Mutations at the interface between a minibinder and a TubC docking domain protein

The target was a bacterial TubC N-terminal docking domain-containing protein, possibly represented here by a single domain. Its site comprised a stretch of β-strand bearing acidic and hydrophobic side chains, a loop of alanines and prolines, and the helix that followed.

Target sequence: MSAALALKAAREAGLQLQVEGEDLILEAAAPPPAPVLERLRQHKAEVIGLLRREAGTWSTEDWQAFYDERAGIAEHDGGLLRPEAEVQAFESCVAEWRNQHPVGSAANCCLHCGGPDTSAEPLVPFGIEPTGPAWLHHRCWDAWYAGRRDRAVAALAAMGITDGGTSP

Starting minibinder, 84 residues: SSLKEKVEAEVRRVLAEQGYKDSLIVDIEILSVEKEPDGIRGYISIRVRMENGEELYIQLSFIILPDGNTIILKPLKTSLRMHN

In silico complex, binder last:
Amino acid sequence: MSAALALKAAREAGLQLQVEGEDLILEAAAPPPAPVLERLRQHKAEVIGLLRREAGTWSTEDWQAFYDERAGIAEHDGGLLRPEAEVQAFESCVAEWRNQHPVGSAANCCLHCGGPDTSAEPLVPFGIEPTGPAWLHHRCWDAWYAGRRDRAVAALAAMGITDGGTSP
Amino acid sequence: SSLKEKVEAEVRRVLAEQGYKDSLIVDIEILSVEKEPDGIRGYISIRVRMENGEELYIQLSFIILPDGNTIILKPLKTSLRMHN
């Protein structure tokens, strides 16, 4: 059984998982079936690796290497000029940062405004995150997404990764 | 006491259904007990030592119904640290 499947089964059993140093910290309301824990244990190192990627524990060097890889693919395989390839590489870093910093919510209130699910203004699922979708009013999506993007941009800038251009 | 024995038996039964052998249960501690008109209520802390030495910590609540024989367990929190 793969590490991704073991992690999925654990989450389906109600486990919340966190990495602390080299340890895997598990919490749930109810004790999970014992086989679920055994599957996690068998794949522990790989699961920790998956969780570290999700939690954004890449080093500055890892992010810079990812940026360079994406720019090279866009230029050589995609046929983009360097400035355009760098913009695409930056957007790939923003997307990957979001993947490593997942957010999700229960489907009973809007993640952005805190308002309820109603017939007049229902909550809609956005994104496929490891922790589940973000539940939002349709009208709240743009503001919430912009805020997520702003956090990614700030984190990448701290590592010297910017949108690659001075274009207005 | 008879109350402790009844609660422990039910805890062991429920954990066995989830695949946790009785021999792995290190400790079952009843933390508080209150008599109320609808039954006897309390909290339970359980420690399970897995075969590899890791410890699973389980917290439950219980109620014993007025018939004295029906025990309802509700999960509150379960935690485990898997060491590398």
């Amino acid at each position: 059984m793969s590490a991704a499947l073991a992690l999925k089964a654990a989450r389906e059993a109600g486990l919340q998982l966190q990495v602390e140093g080299e340890d895997l910290i598990l919490e749930a309301a109810a004790p999970p079936p014992a086989p679920v824990l055994e599957r996690l244990r068998q794949h522990k190192a790989e699961v920790i690796g998956l969780l570290r990627r999700e939690a954004g524990t890449w080093s500055t060097e890892d992010w810079q290497a990812f940026y360079d890889e994406r720019a090279g693919i866009a230029e050589h395989d995609g046929g983009l000029l360097r400035p355009e390839a760098e913009v695409q590489a930056f957007e790939s870093c923003v997307a990957e940062w979001r993947n490593q910093h997942p957010v999700g919510s229960a489907a009973n209130c809007c993640l952005h405004c805190g308002g309820p699910d109603t017939s007049a203004e229902p909550l809609v699922p956005f994104g496929i995150e490891p922790t589940g979708p973000a539940w939002l009013h349709h009208r709240c999506w743009d503001a919430w997404y912009a805020g997520r993007r702003d956090r990614a941009v700030a984190a990448l800038a701290a590592m010297g990764i910017t949108d690659g251009g001075t274009s207005p | 006491s008879s109350l402790k024995e009844k609660v422990e038996a039910e805890v062991r039964r429920v954990l066995a259904e989830q695949g946790y052998k009785d021999s792995l249960i290190v400790d079952i501690e009843i933390l508080s007990v209150e008599k109320e008109p609808d039954g006897i209520r309390g909290y339970i802390s359980i420690r399970v030592r897995m075969e590899n030495g890791e410890e699973l910590y389980i917290q439950l609540s219980f109620i014993i119904l007025p018939d004295g024989n029906t025990i309802i367990l509700k999960p509150l929190k379960t935690s485990l640290r898997m060491h590398n």

All structures and outcomes described here were computed predictions, not experimental results.

In the starting model, the binder's fourth strand ran alongside the target, with Lys77, Thr78, Leu80 and Met82 forming backbone hydrogen bonds to target Ala29, Ala28, Leu26 and Leu24, respectively. Binder Tyr20 and Ile58 lay against the proline-rich loop. Each round mutated the working design, meaning the best design up to that point.

Once L80F and M82R were introduced in round 1, the predicted interaction weakened sharply, and the binder could not be placed reliably. Binder Leu80 and Met82 had both rested on target Leu26 and Leu37, with Met82 also reaching Leu24, Leu40 and Arg41. A charge or a rigid ring may have suited this leucine patch poorly, but their effects could not be separated.

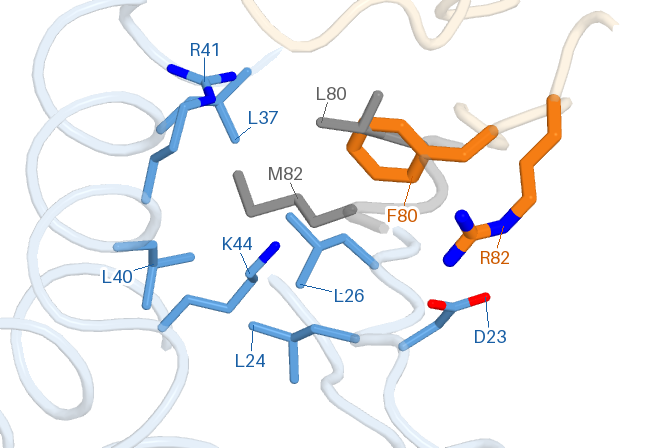
M82R and L80F are laid onto the earlier pose near target Leu24, Leu26, Leu37 and Leu40, with old side chains gray, new ones orange and target residues blue. Throughout, dashed lines are the polar contacts of just the one model drawn; the text goes by what most predictions agree on, which may be fewer bonds.

What Q18R did to predicted binding in round 2 was leave it about as it was. The arginine kept the backbone bond to target Ala34 and added a hydrogen bond to the backbone of Pro31, while binder Asn84 lost its bond to target Glu22. The mutation was not retained.

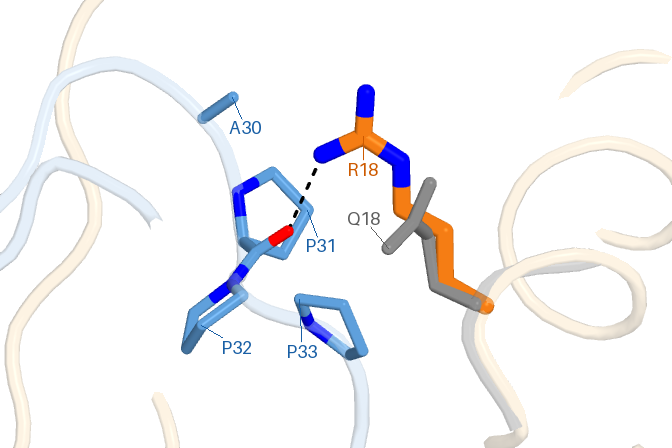
Q18R is shown beside target Ala30 through Pro33, with the old binder laid onto the new pose.

Against the target, the Y20D and K77L variant of round 3 was predicted to perform far worse than the working design, and it gave no dependable complex. Binder Tyr20 had covered target Pro32, Ala34 and Leu37 and hydrogen-bonded to the Pro32 backbone, whereas Lys77 had bonded through its main chain. Trading the ring for a short, charged group was a plausible cause, though not an isolated one.

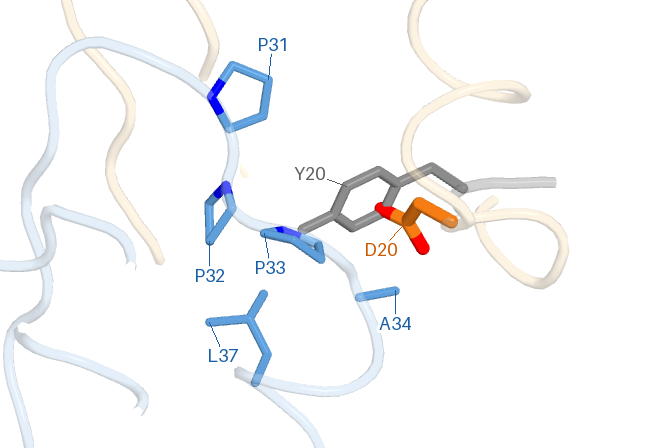
Y20D is laid onto the earlier pose near target Pro32, Ala34 and Leu37.

With L80M and H83R in round 4, the design was predicted to become a tighter binder, and both mutations were carried forward. Binder Met80 preserved the backbone bond to target Leu26 and the packing against Leu26 and Leu37. Binder Arg83 leaned on target Asp23, where histidine had made a hydrogen bond, and kept its backbone bond to Lys44. The hydrogen bond from binder Asn84 to target Glu22 disappeared. Flexible methionine may have fitted the leucines better, or arginine may have complemented the acidic surroundings.

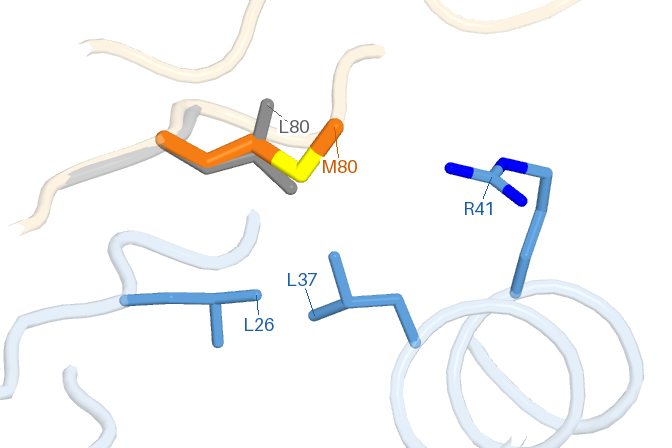
L80M is shown with target Leu26, Leu37 and Arg41.

The M80R and R81K variant of round 5, modelled with the target, was seemingly a much weaker binder, with no trustworthy binding position. It put a charge where binder Met80 had met leucines, and replaced Arg81, which had formed salt bridges with target Glu20 and Asp23 and lain against Ile25. Since lysine preserved the positive charge, M80R was the likelier, though unproven, cause.

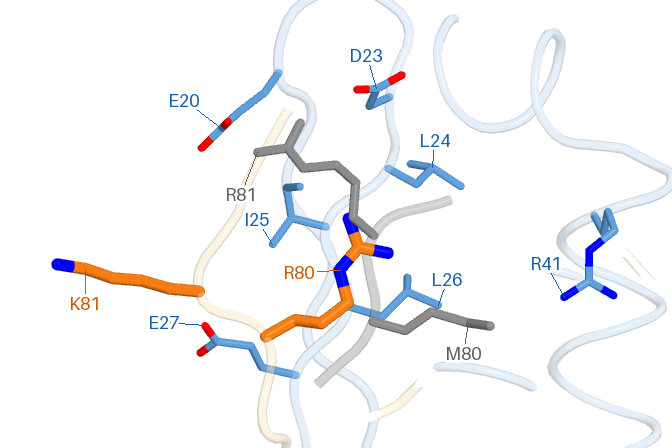
R81K and M80R are laid onto the earlier pose near target Glu20, Asp23, Ile25 and Leu26.

Once T78M and M82W were introduced in round 6, the computed interaction weakened greatly, leaving the binder's placement uncertain. Binder Thr78 had touched target Pro31 and hydrogen-bonded to the Ala29 backbone through a hydroxyl that methionine lacks. Tryptophan, meanwhile, may have been too bulky for the space binder Met82 occupied among the target's leucines.

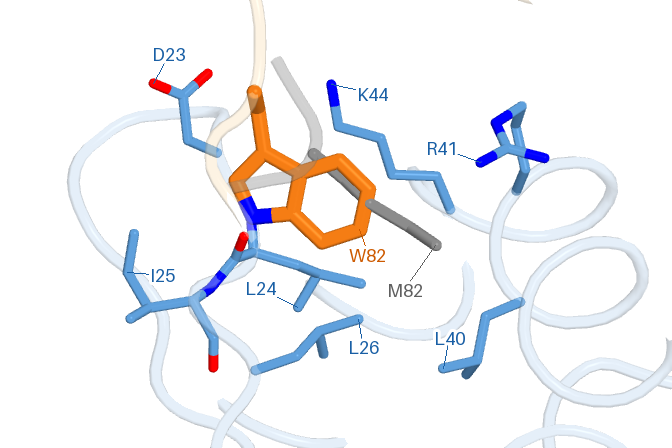
M82W is laid onto the earlier pose near target Leu24, Leu26, Leu40 and Arg41.

In round 7, D27S left predicted binding essentially as it was and was not kept. Neither side chain at this position in the binder's first strand made lasting contact with the target, which probably explained the indifference.

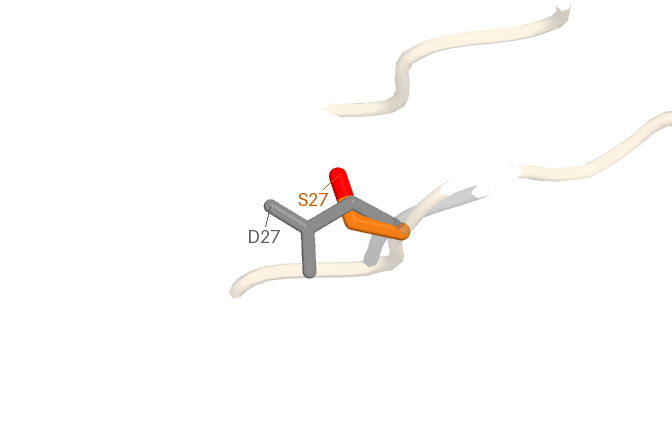
D27S is shown with no target residue close enough to draw.

The M82L variant of round 8 performed worse than the working design in the predictions. Leucine kept the backbone bond to target Leu24 and the packing with Leu24, Leu26 and Leu40, but no longer reached Leu37 or Arg41. Binder Leu15 also left target Pro31, and binder Glu54 lost its salt bridge to target Arg41. Hydrophobicity alone thus appeared insufficient here, and methionine's long, unbranched shape probably mattered.

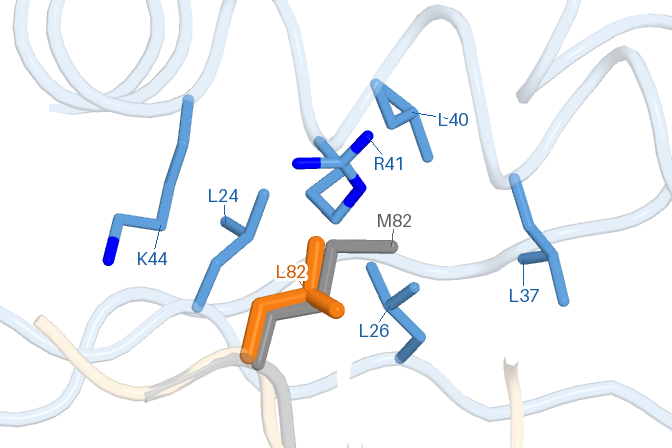
M82L is shown among target Leu24, Leu26, Leu37, Leu40 and Arg41.

Once E54D was introduced in round 9, the binder was predicted to bind more tightly, and this variant became the working design. The shorter acid, in the binder's third strand, gave up the salt bridge to target Arg41 and had no persistent partner on the target. Binder Met82 also lost its packing with target Leu26, and binder Asn84 its contacts with target Glu22 and Asp23. These losses did not explain the improvement.

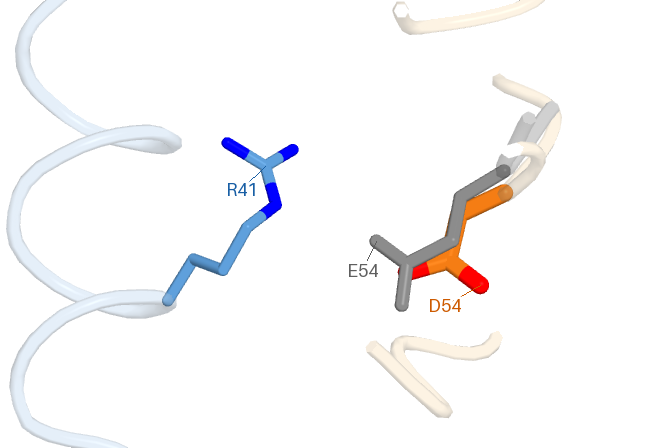
E54D is shown with target Arg41.

Modelled in complex with the target, the Y20R and I58W variant of round 10 appeared to be a far weaker binder, and no reliable arrangement emerged. Binder Tyr20 had sat against target Pro32, and binder Ile58 against target Pro31, so both mutations altered the surface that received the loop. Added charge, added bulk or both may have spoiled the fit around these rigid, nonpolar rings.

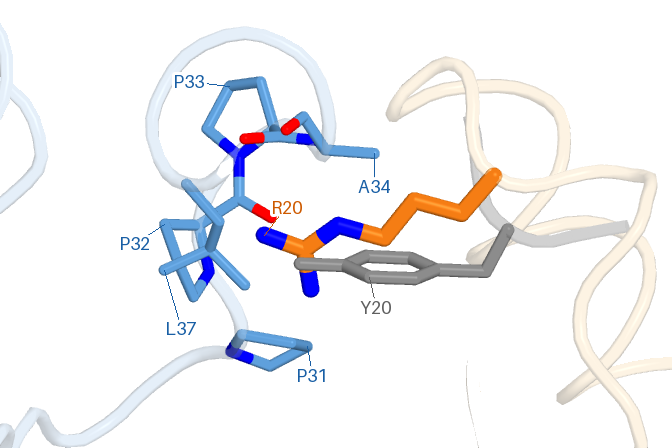
Y20R is laid onto the earlier pose near target Pro31 through Ala34 and Leu37.

With N52Q and T78Q in round 11, the predicted interaction again weakened severely, and the complex was poorly defined. Binder Asn52, in a loop, had rested on target Arg41, while binder Thr78 had engaged target Ala28 through Pro31. Both replacements were polar but longer. Together with round 6, this hinted that position 78 required a compact side chain, although it was never mutated alone.

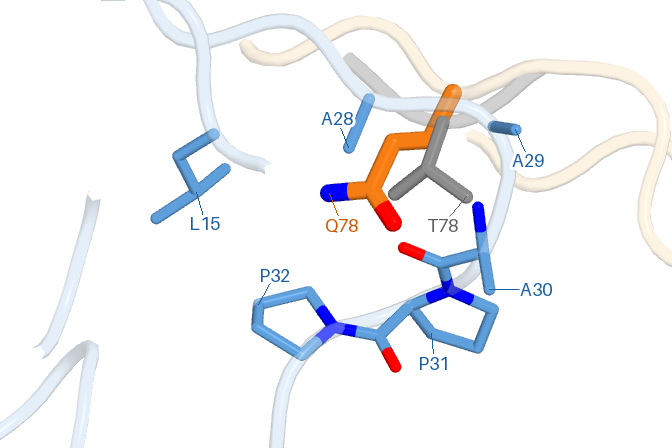
T78Q is laid onto the earlier pose near target Leu15 and Ala28 through Pro32.

What L76M did to modelled binding in round 12 was weaken it greatly. Both leucine and methionine at this fourth-strand position only grazed target Ala29. Elsewhere, however, binder Asn52 and Leu56 parted from target Arg41 and Leu37, and binder Thr78 lost its bond to the target Ala29 backbone, although binder Gln18 gained contact with target Pro33. Leu76 may therefore have supported the interface indirectly, by holding its strand in place.

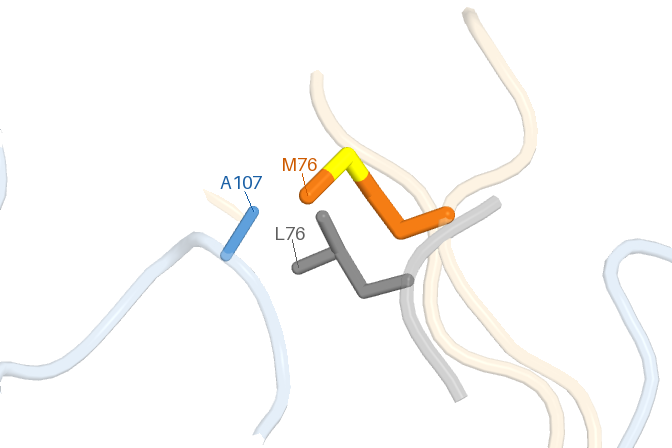
L76M is shown near target Ala107, with the old binder laid onto the new pose.

The Q18R variant, made in round 13 on the updated background, was predicted to perform on par with the working design and was set aside. As before, arginine retained the backbone bond to target Ala34 and added a bond to the Pro31 backbone. Such a bond may bring little when it competes with water and restrains a flexible side chain.

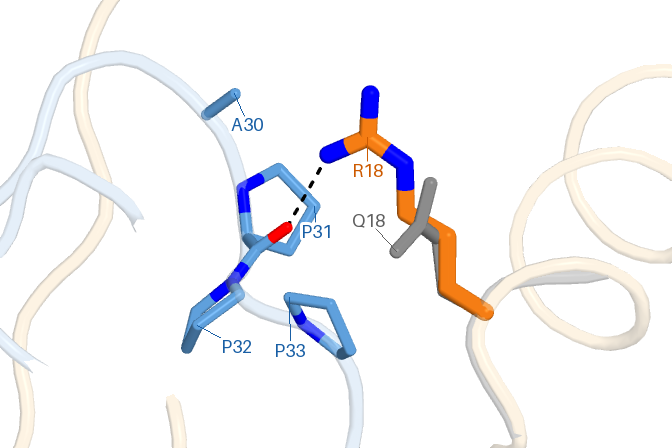
Q18R is shown with target Ala30, Pro31, Pro32 and Pro33.

After E51D in round 14, the design was expected to bind neither more tightly nor more weakly, and the mutation was dropped. This binder loop position kept its charge and had no sustained contact with the target in either form.

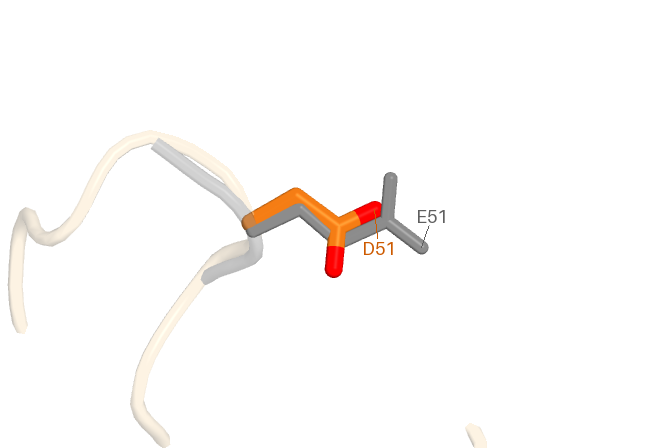
E51D is shown with the old binder laid onto the new pose and no target residue near enough to draw.

The I58L variant of round 15, as modelled, was seemingly a much weaker binder. Leucine lost the contact that isoleucine had made from the third strand to target Pro31, and the binder shifted. Its Gln18 lost the backbone bond to target Ala34, and its Tyr20 lost both bonding and packing with target Pro32. New links from binder Asp54 and Met82 to target Arg41 and Lys44 did not compensate. Isoleucine's branching close to the backbone apparently helped to seat the loop.

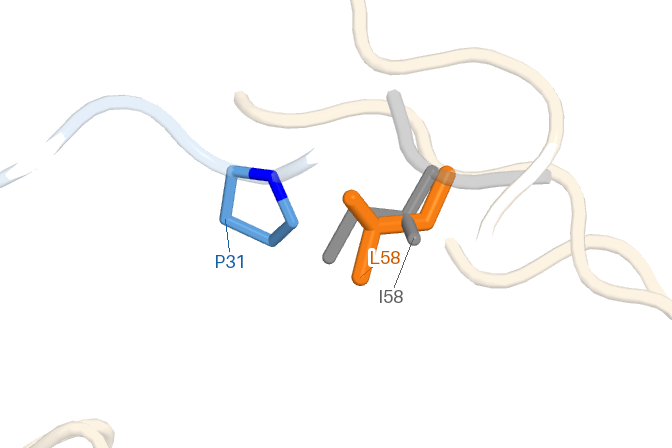
I58L is shown beside target Pro31, with the old binder laid onto the new pose.

Once L76Q and N84D were introduced in round 16, the computed interaction became far weaker. Binder position 76 still only brushed target Ala29, and position 84 went from faint contact with target Arg41 and Lys44 to Lys44 alone. Binder Val14, Gln18 and Asp54 gained contacts with target Pro31, Pro33 and Arg41, respectively, but the losses at binder Asn52, Leu56 and Thr78 repeated those of round 12. This pointed toward the replacement of Leu76, without excluding an effect of N84D.

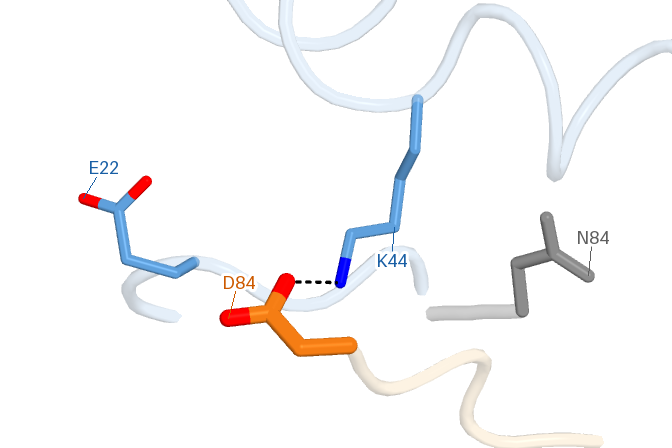
N84D is shown near target Glu22 and Lys44, with the old binder laid onto the new pose.

Against the target, the N52S and K77A variant of round 17 was predicted to outperform the working design, and both mutations were kept. Binder Ser52 still rested on target Arg41, and binder Ala77 retained the backbone bond to target Ala29, which required no long side chain. Binder Tyr20 and Met50 gained packing with target Pro33 and Leu37, and binder Asp54 formed a salt bridge with target Arg41. Smaller side chains may have let the surfaces settle together, but neither mutation could be credited alone.

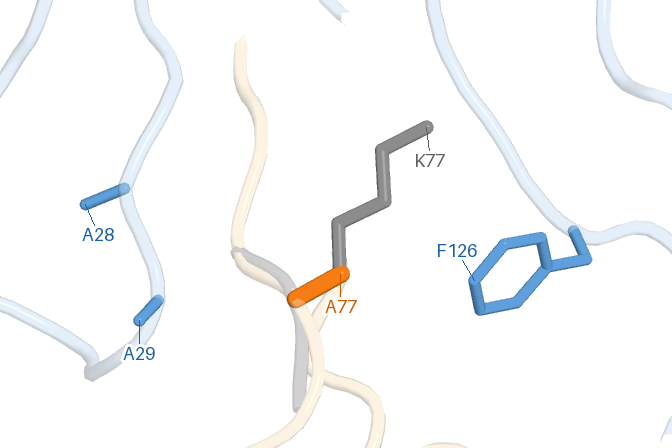
K77A is shown near target Ala28, Ala29 and Phe126, with the old binder laid onto the new pose.

This variant, carrying N52S, E54D, K77A, L80M and H83R, was the best overall. It was predicted to bind far better than the starting design, and its interface was modelled with confidence.

Final sequence: SSLKEKVEAEVRRVLAEQGYKDSLIVDIEILSVEKEPDGIRGYISIRVRMESGDELYIQLSFIILPDGNTIILKPLATSMRMRN

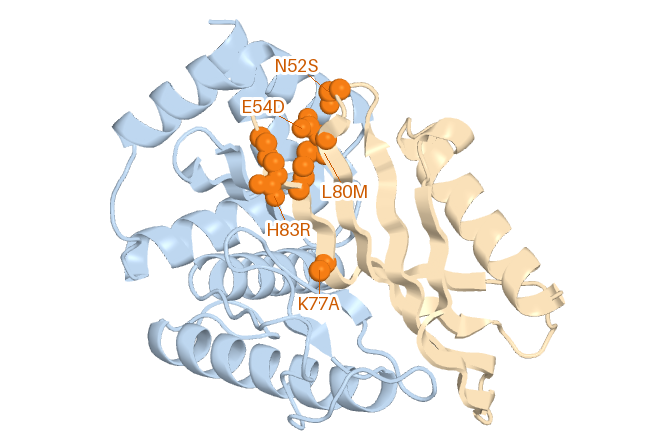
The whole final complex is shown with the target pale blue, the binder pale orange and side chains that differ from the start as orange spheres.

Taken together, the predictions favored a binder strand paired with the target backbone through positions 77, 78, 80 and 82, presenting flexible, nonpolar side chains to the leucine patch. Methionine was preferred to leucine at binder position 82 and, in combination with Arg83, at position 80. Around the target's proline-rich loop, the favored binder residues were aromatic Tyr20, β-branched Ile58 and small, hydroxyl-bearing Thr78, with Leu76 apparently in support. At the edges, binder Arg81 and Arg83 met target Asp23, the short Ser52 and Asp54 met target Arg41, and alanine sufficed at binder position 77.

The predictions disfavored even conservative replacement of binder Ile58, Leu76 or Met82. On the less certain evidence of paired mutations, they also argued against charged or aromatic side chains at binder positions 80 and 82, a charge at 20 and a longer side chain at 78. An extra hydrogen bond from binder position 18 offered no evident benefit, suggesting that this site chiefly rewarded a close fit to its leucines and prolines alongside an intact strand pairing.